The starting design was a 63-residue minibinder that lay with one strand paired against a strand of its target, a bacterial MIP18 family-like domain-containing protein. All structures were modelled, and every gain, loss or tie described here was estimated by computation rather than measured.

Target sequence: MDTVIRNKLAAVLDRVKDPENGMPVSEMGLVAGIKYKDAAHLFEIYFYPAEGAKACCVLLQMNAYSTMEKLIKEEMGKEFPYDKVIFKTA

Starting binder sequence: QQIVEVVWSKAENGNFAEIDVKLPDGDSLLLFLPRSELREDNIEEQLRAMGIDVNVKVKLKEQ

The two are predicted to dock like this:
């Protein structure tokens, strides 16, 4: 993955916080990976399923996932204004 | 069986390794695993969970 893109992704995951406890997404263990489809200008952001969550990711409600998706998508749009973002569960 | 070579780097401020994966189809992929789980079998499992071909073999390289 291009170094500029990789650095921007890291910055997004550090800036976005869990509104309940202030923990950055990068520390929650929520995001399993990010796939970039260059020809489609598309980021696919994969979450761990709730039962398989790593690290500090505790019980997530459906509303909690949609809140995190909204926050991540907003910050991604600031760094990547011409790319699309979709979310998937790993 | 497909061999996938991966390069990992230390995340600046986290307990997570960032793993840059070169896919045969040319798409870019970045994985996040806890550093304590940075093993080839765990990486292979995560790739399968993200829809990568189940017949991949991972070889780790430190950057």
């Amino acid at each position: 993955m291009d170094t500029v893109i990789r650095n921007k992704l890291a910055a997004v995951l550090d800036r976005v916080k869990d509104p309940e406890n202030g923990m950055p997404v990068s520390e929650m263990g929520l995001v399993a990976g990010i796939k970039y489809k260059d020809a489609a200008h598309l980021f696919e952001i994969y979450f761990y399923p709730a039962e398989g969550a790593k690290a500090c990711c505790v019980l997530l409600q459906m509303n909690a996932y949609s809140t995190m998706e909204k926050l991540i998508k907003e910050e991604m749009g600031k760094e990547f204004p011409y790319d699309k973002v979709i979310f998937k569960t790993a | 069986q497909q061999i996938v070579e991966v390069v990992w780097s230390k995340a600046e401020n986290g307990n997570f390794a960032e793993i840059d994966v070169k896919l045969p189809d040319g798409d870019s992929l970045l994985l996040f695993l806890p550093r304590s789980e940075l093993r080839e079998d765990n990486i292979e499992e995560q790739l399968r969970a993200m829809g990568i071909d189940v017949n991949v073999k991972v070889k780790l390289k430190e950057q």

Binder residues S28, L30 and F32, on the third strand, formed backbone hydrogen bonds with target Y36, I34 and A32, respectively. The F32 ring rested on a hydrophobic patch made of target L13, V31, G33 and I34. Around this core, the binder's E18 and D20 formed salt bridges with target R6, its D27 with target K35, and its E37 with target K54. The binder's first helix added Q46, A49 and M50, which met target A32, G33, Y46, Y48 and A90.

Each round mutated the best design so far, called the parent. Below, residues belong to the binder unless marked as the target's.

Round 1 combined D27->Q and M50->H, and the variant was predicted to bind more weakly. The neutral Q27 could not keep the salt bridge to target K35, while H50 stayed on target Y46 but left target G33. Nearby, Q46 lost its hold on target A32 and Y48. A new backbone hydrogen bond from G26 to target D38 apparently did not compensate.

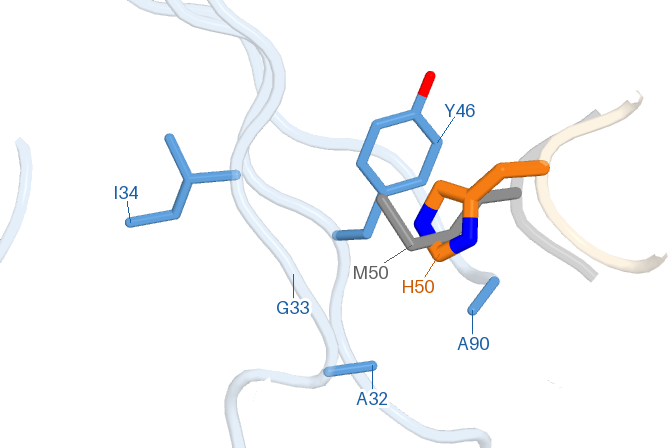
M50->H is shown near target G33 and Y46, with the old side chain gray, the new one orange and target residues blue. Dashes in these pictures mark polar contacts in a single prediction; the description keeps to bonds found in a majority of the models.

In round 2, E18->F, L31->Y, F32->Y and E37->D together ranked far lower. No reliable binding pose emerged, so the new contacts could not be read. The set removed an acid that had paired with target R6, shortened the one facing target K54, and changed two residues in the pairing strand. Crowding there, or a hydroxyl in the hydrophobic patch, may have contributed.

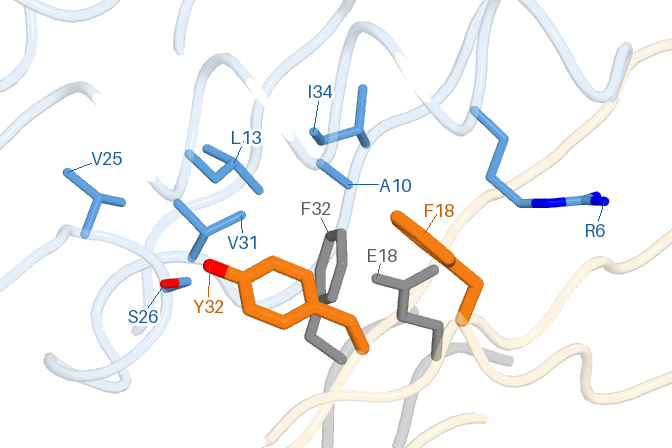
F32->Y and E18->F are shown with target R6, L13, V31 and I34.

Round 3 tried L23->Y and L29->I, which left predicted binding about the same. Both leucines had rested against target K35, whose long aliphatic stem offers a greasy surface. Y23 made no lasting contact and I29 only grazed the target. S9 and E18 also let go of target R6, while the M50 backbone gained hydrogen bonds to target K35 and Y46, so losses and gains may have balanced.

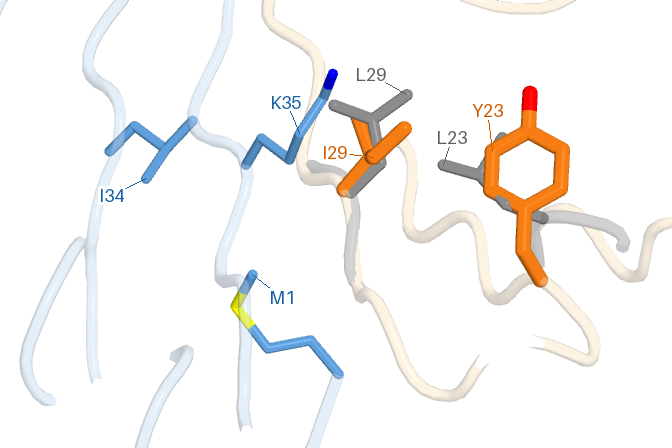
L29->I and L23->Y are shown with target M1, I34 and K35.

The round 4 mutations, D20->M and P34->Q, were predicted to impair binding. D20, on the second strand, had both paired with target R6 and hydrogen-bonded to the backbone of target M1. Methionine kept only the packing against that residue, and the E18 salt bridge disappeared too, leaving target R6 without either acid. Q34 lost the proline's contact with target K54, so either site could have been responsible.

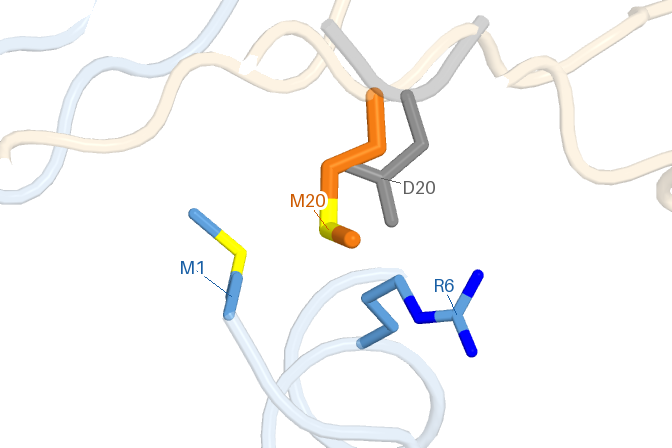
D20->M is shown beside target M1 and R6.

Round 5 made the single mutation L33->I and ranked level with the parent. Both side chains merely brushed target Y48, consistent with a peripheral position that accepts either hydrophobic shape.

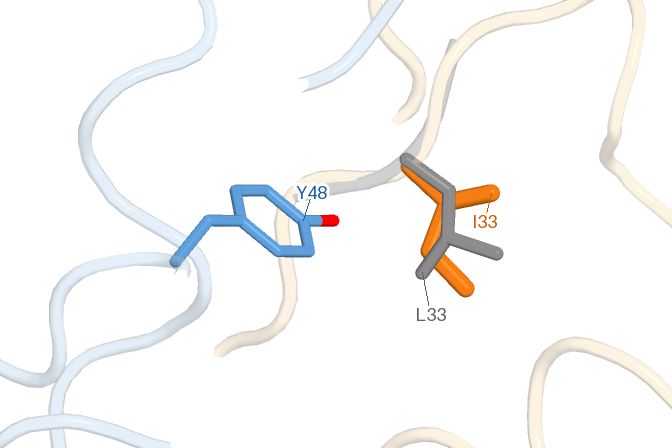
L33->I is shown next to target Y48.

With F32->T and L33->D, round 6 was predicted to bind more weakly. The small threonine preserved the strand pairing and added hydrogen bonds to the backbone of target V31 and A32, but no longer reached target L13, G33 or I34. D33 made no stable contact, and S9, F16 and D20 each lost an interaction, although F16 found target A10. Leaving the hydrophobic patch partly uncovered was a plausible cost, as was putting a charge in place of L33.

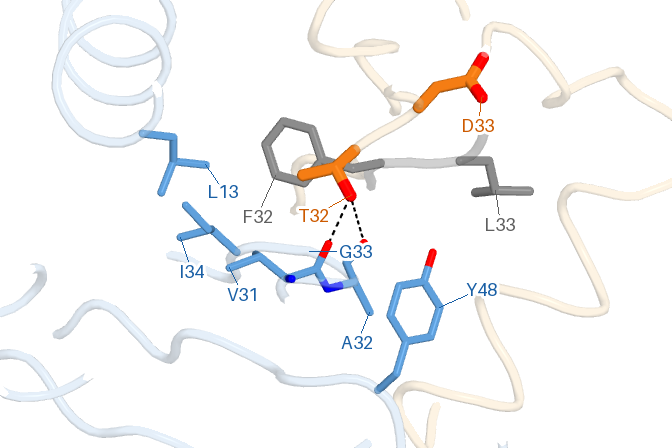
F32->T and L33->D are shown with target L13, V31, I34 and Y48.

Round 7 introduced V7->R and F32->R, with no appreciable change in predicted binding. Position 7, on the first strand, stayed clear of the target. R32 lay along target L13 and V31, kept its backbone hydrogen bonds, and added a bond to the backbone of target S26. Its long stem probably replaced part of the ring's packing, suggesting that reach mattered here more than aromaticity.

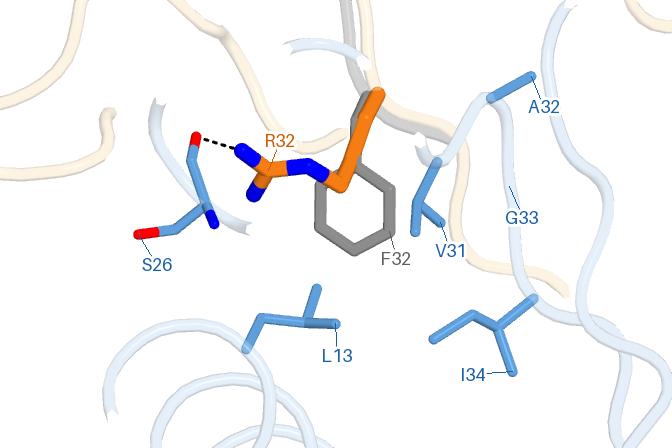
F32->R is shown with target L13, S26, V31 and I34.

In round 8, the combination of E18->F, D20->E, P34->A and A49->D ranked lower. E20 reproduced the aspartate's interactions with target M1 and R6, while F18 exchanged a salt bridge for packing on target R6 and A10. A34 lost target K54, and D49 scarcely reached target A90. That alanine ends the target chain, so its carboxylate might have repelled the new acid, but no mutation was tested alone.

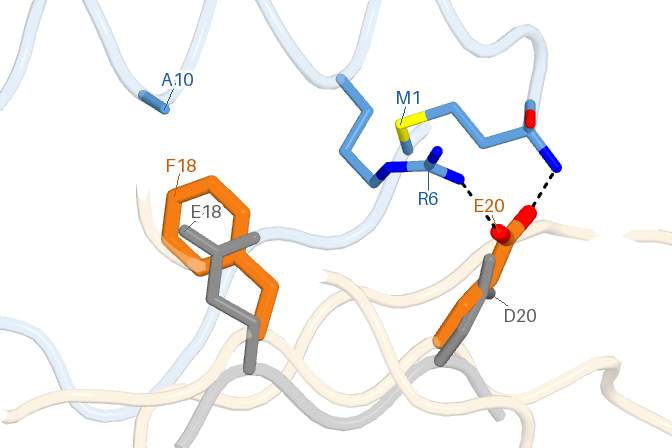
D20->E and E18->F are shown with target M1, R6 and A10.

Round 9 changed one helix residue, Q46->L, and was predicted to bind more tightly. Glutamine had hydrogen-bonded to target Y48 and the backbone of target A32, whereas leucine only skimmed these residues and target A90. The contacts alone did not explain the gain. Leucine may have stabilized the helix or avoided the cost of stripping water from an amide. This variant became the parent.

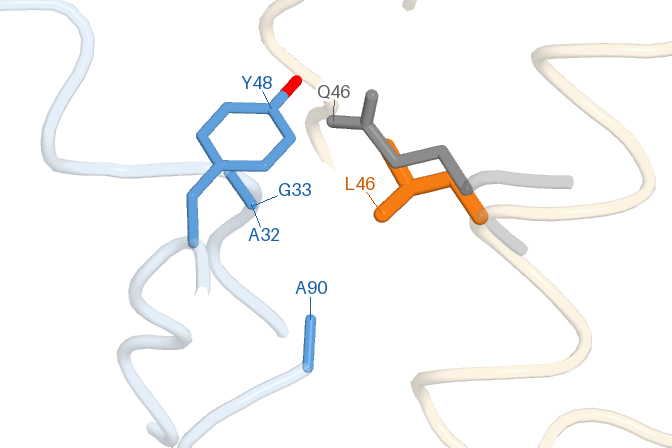
Q46->L is shown with target A32, Y48 and A90.

Round 10 brought together L30->E, L31->Y, A49->V and I52->V, and was predicted to impair binding severely. The complex could not be modelled with confidence. L30 had packed on target M1 and R6 from the middle of the pairing strand, where a charge might be hard to bury. L31->Y had also appeared in round 2, which made it a suspect without isolating it.

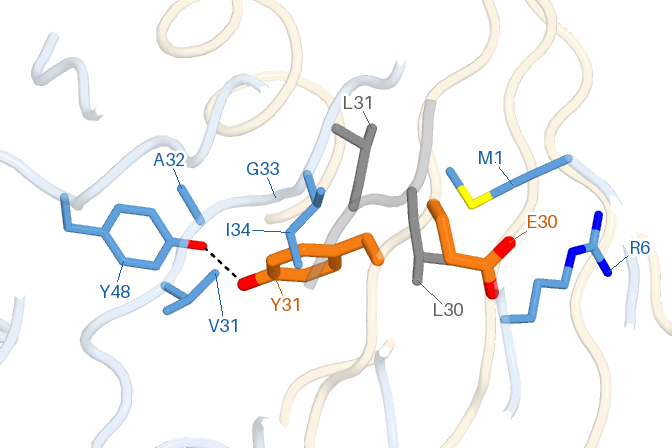
L30->E and L31->Y are shown with target M1, R6, A32, G33 and I34.

In round 11, E18->T had essentially no effect on predicted binding. Threonine gave up the salt bridge and made only glancing contact with target R6. This acid therefore seemed dispensable, perhaps because D20 remained available to pair with the same arginine.

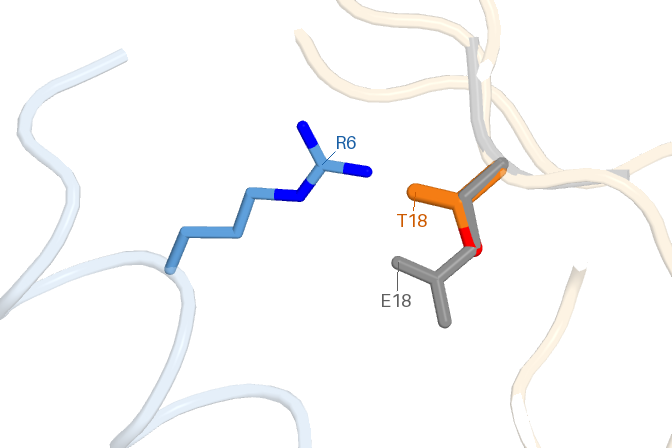
E18->T is shown beside target R6.

The round 12 variant, carrying N13->K, L23->W, D27->E and M50->F, ranked lower. In the parent, the loop residue N13 hydrogen-bonded to target E27, but lysine made no steady contact despite its complementary charge. W23 did not engage either, and the binder's E27 touched target K37 without reaching target K35. F50 spread over target A32, Y46 and A90, yet P34 and E37 stopped packing on target K54, hinting that the larger ring had shifted the binder.

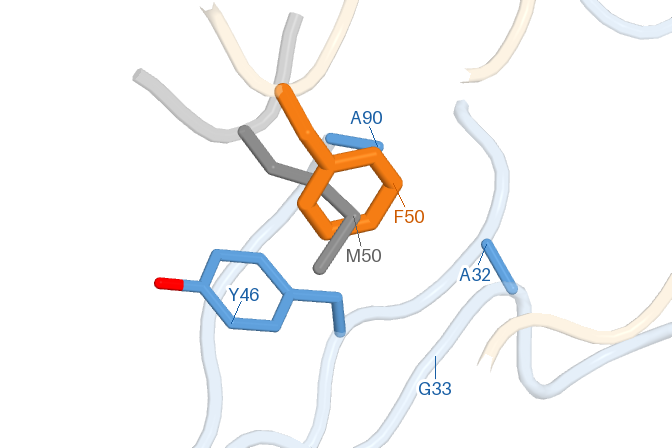
M50->F is shown with target A32, G33, Y46 and A90.

Round 13 combined S9->L, N13->H, F32->W and M50->I, which were predicted to improve binding. In its loop, L9 replaced a hydrogen bond to target R6 with packing against it, while H13 left target E27 and just brushed target D14. W32 covered much the same patch as phenylalanine, and I50 kept target Y46 but not target G33. Hydrophobic contact with the arginine's stem may have helped, although the credit could not be divided. All four mutations passed into the new parent.

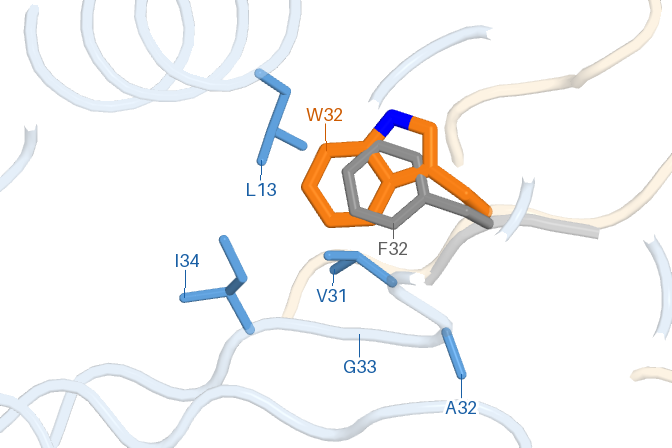
F32->W is shown with target L13, V31, G33 and I34.

Round 14 reversed one of them, W32->F, and ranked about equal to the parent. Both rings packed on target L13, V31, G33 and I34 and kept the same backbone hydrogen bonds. The previous gain therefore probably came from among the other three mutations. W32 stayed in the parent.

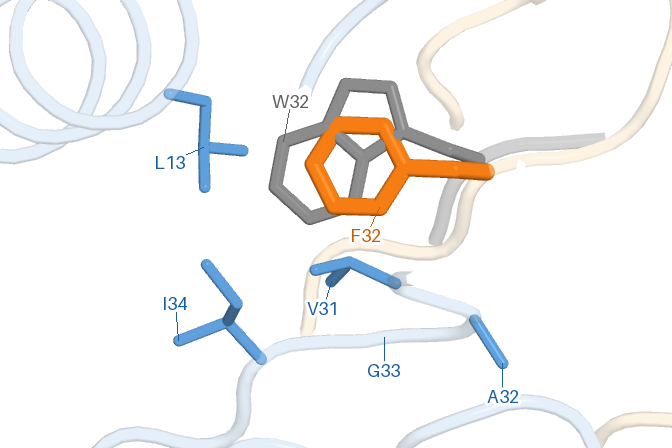
W32->F is shown with target L13, V31, G33 and I34.

For round 15, E18->L and I50->M gave a design predicted to bind more weakly. Little changed at either site, since position 18 still lightly touched target R6 and A10, and position 50 still rested on target Y46. However, W32 lost its packing on target V31, G33 and I34. This indirect loss at the core may have outweighed new outlying contacts from F16, D20 and L23.

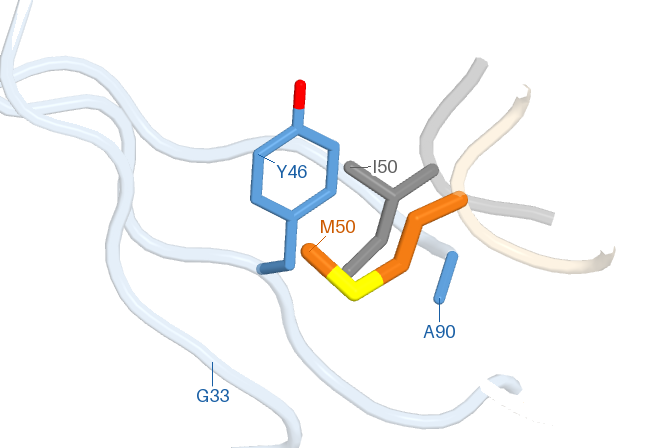
I50->M is shown with target G33, Y46 and A90.

Round 16 tested H13->E, L23->W, L29->Q and E37->D, and ranked much lower. W23 and Q29 both packed on target K35, but E13 made no lasting contact and the shorter D37 lost the salt bridge to target K54. In the helix, A49 and I50 came away from target A90 and Y46. A polar residue replacing L29 may have loosened the support for that helix, though the cause remained uncertain.

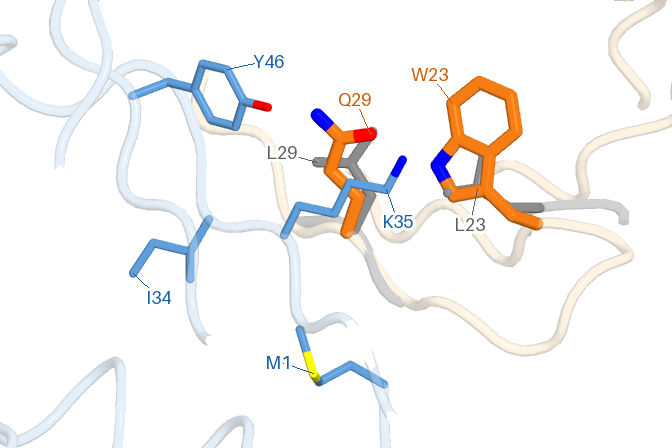
L29->Q and L23->W are shown with target M1, I34, K35 and Y46.

In round 17, S28->T with I50->F was predicted to impair binding. T28 matched serine's packing on target M1 and its backbone bond to target Y36. F50 added target A32 to its contacts, but P34 and E37 again stopped packing on target K54, as in round 12. The repetition suggested that phenylalanine was too bulky here.

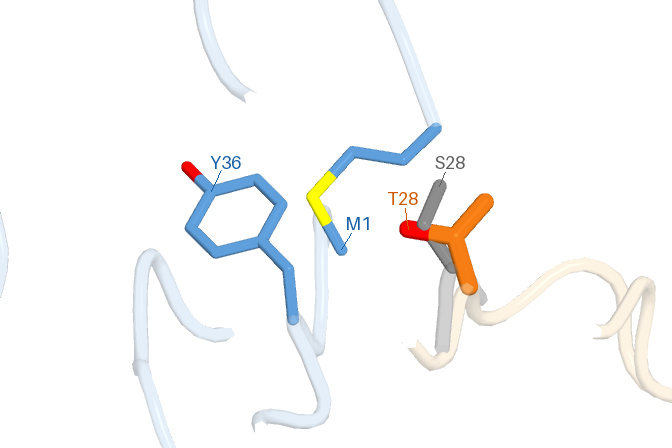
S28->T is shown with target M1 and Y36.

Round 18 paired G14->P with I19->V and was predicted to bind more tightly. Neither the loop position 14 nor the strand position 19 had a stable target contact before or after. Elsewhere, F16 gained packing on target E27, and L23 on target K35. The effect was presumably indirect, perhaps from proline stiffening the loop or valine adjusting the fold. Both mutations were kept.

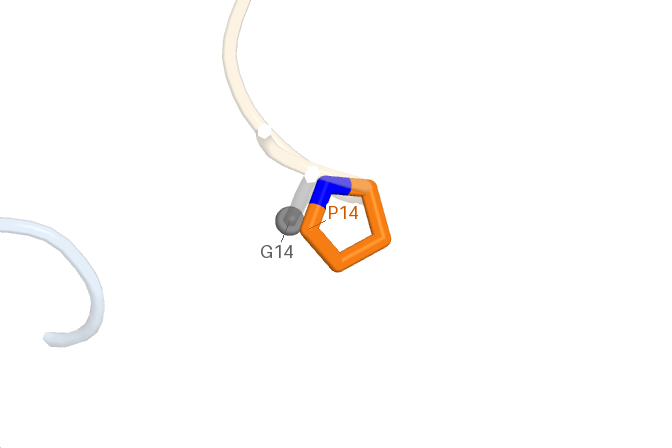
G14->P is shown, with no target residue close enough to be drawn.

This was the best design overall. It carried S9->L, N13->H, G14->P, I19->V, F32->W, Q46->L and M50->I, ranked far higher than the start, and had a confidently predicted interface.

Final binder sequence: QQIVEVVWLKAEHPNFAEVDVKLPDGDSLLLWLPRSELREDNIEELLRAIGIDVNVKVKLKEQ

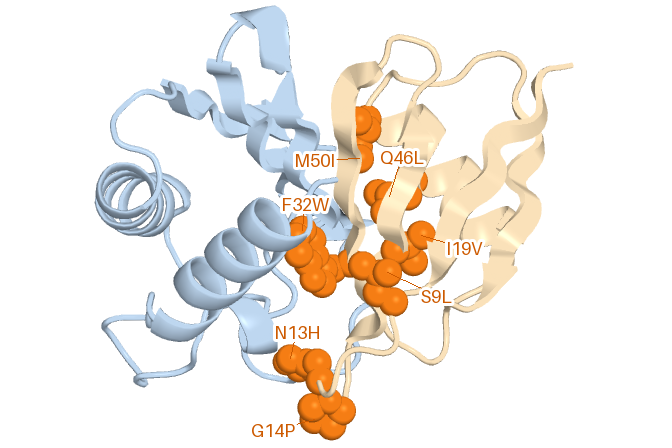
The final complex is shown with the target pale blue, the binder pale orange and the side chains that differ from the start as orange spheres.

For this target, the predictions favored backbone pairing of binder positions 28, 30 and 32 with target Y36, I34 and A32. Position 32 needed enough reach to cover the patch at target L13 and V31, with tryptophan and phenylalanine equivalent and arginine tolerated. Around target M1 and R6, the preferred design had an acid at position 20 and leucines at 9 and 30, while the acid at 18 was optional. L23, D27 and L29 covered target K35, and H13 and F16 met target E27. In the helix, the predictions favored leucine over glutamine at 46, alongside A49 against target A90 and an aliphatic I50 against target Y46.

The choices to avoid were less certain, because they all came in combinations. They included a short polar side chain at 32, loss of the acid at 20, polar or charged replacements for L29 and L30, tyrosine at 31, aspartate at 37 and an aromatic ring at 50.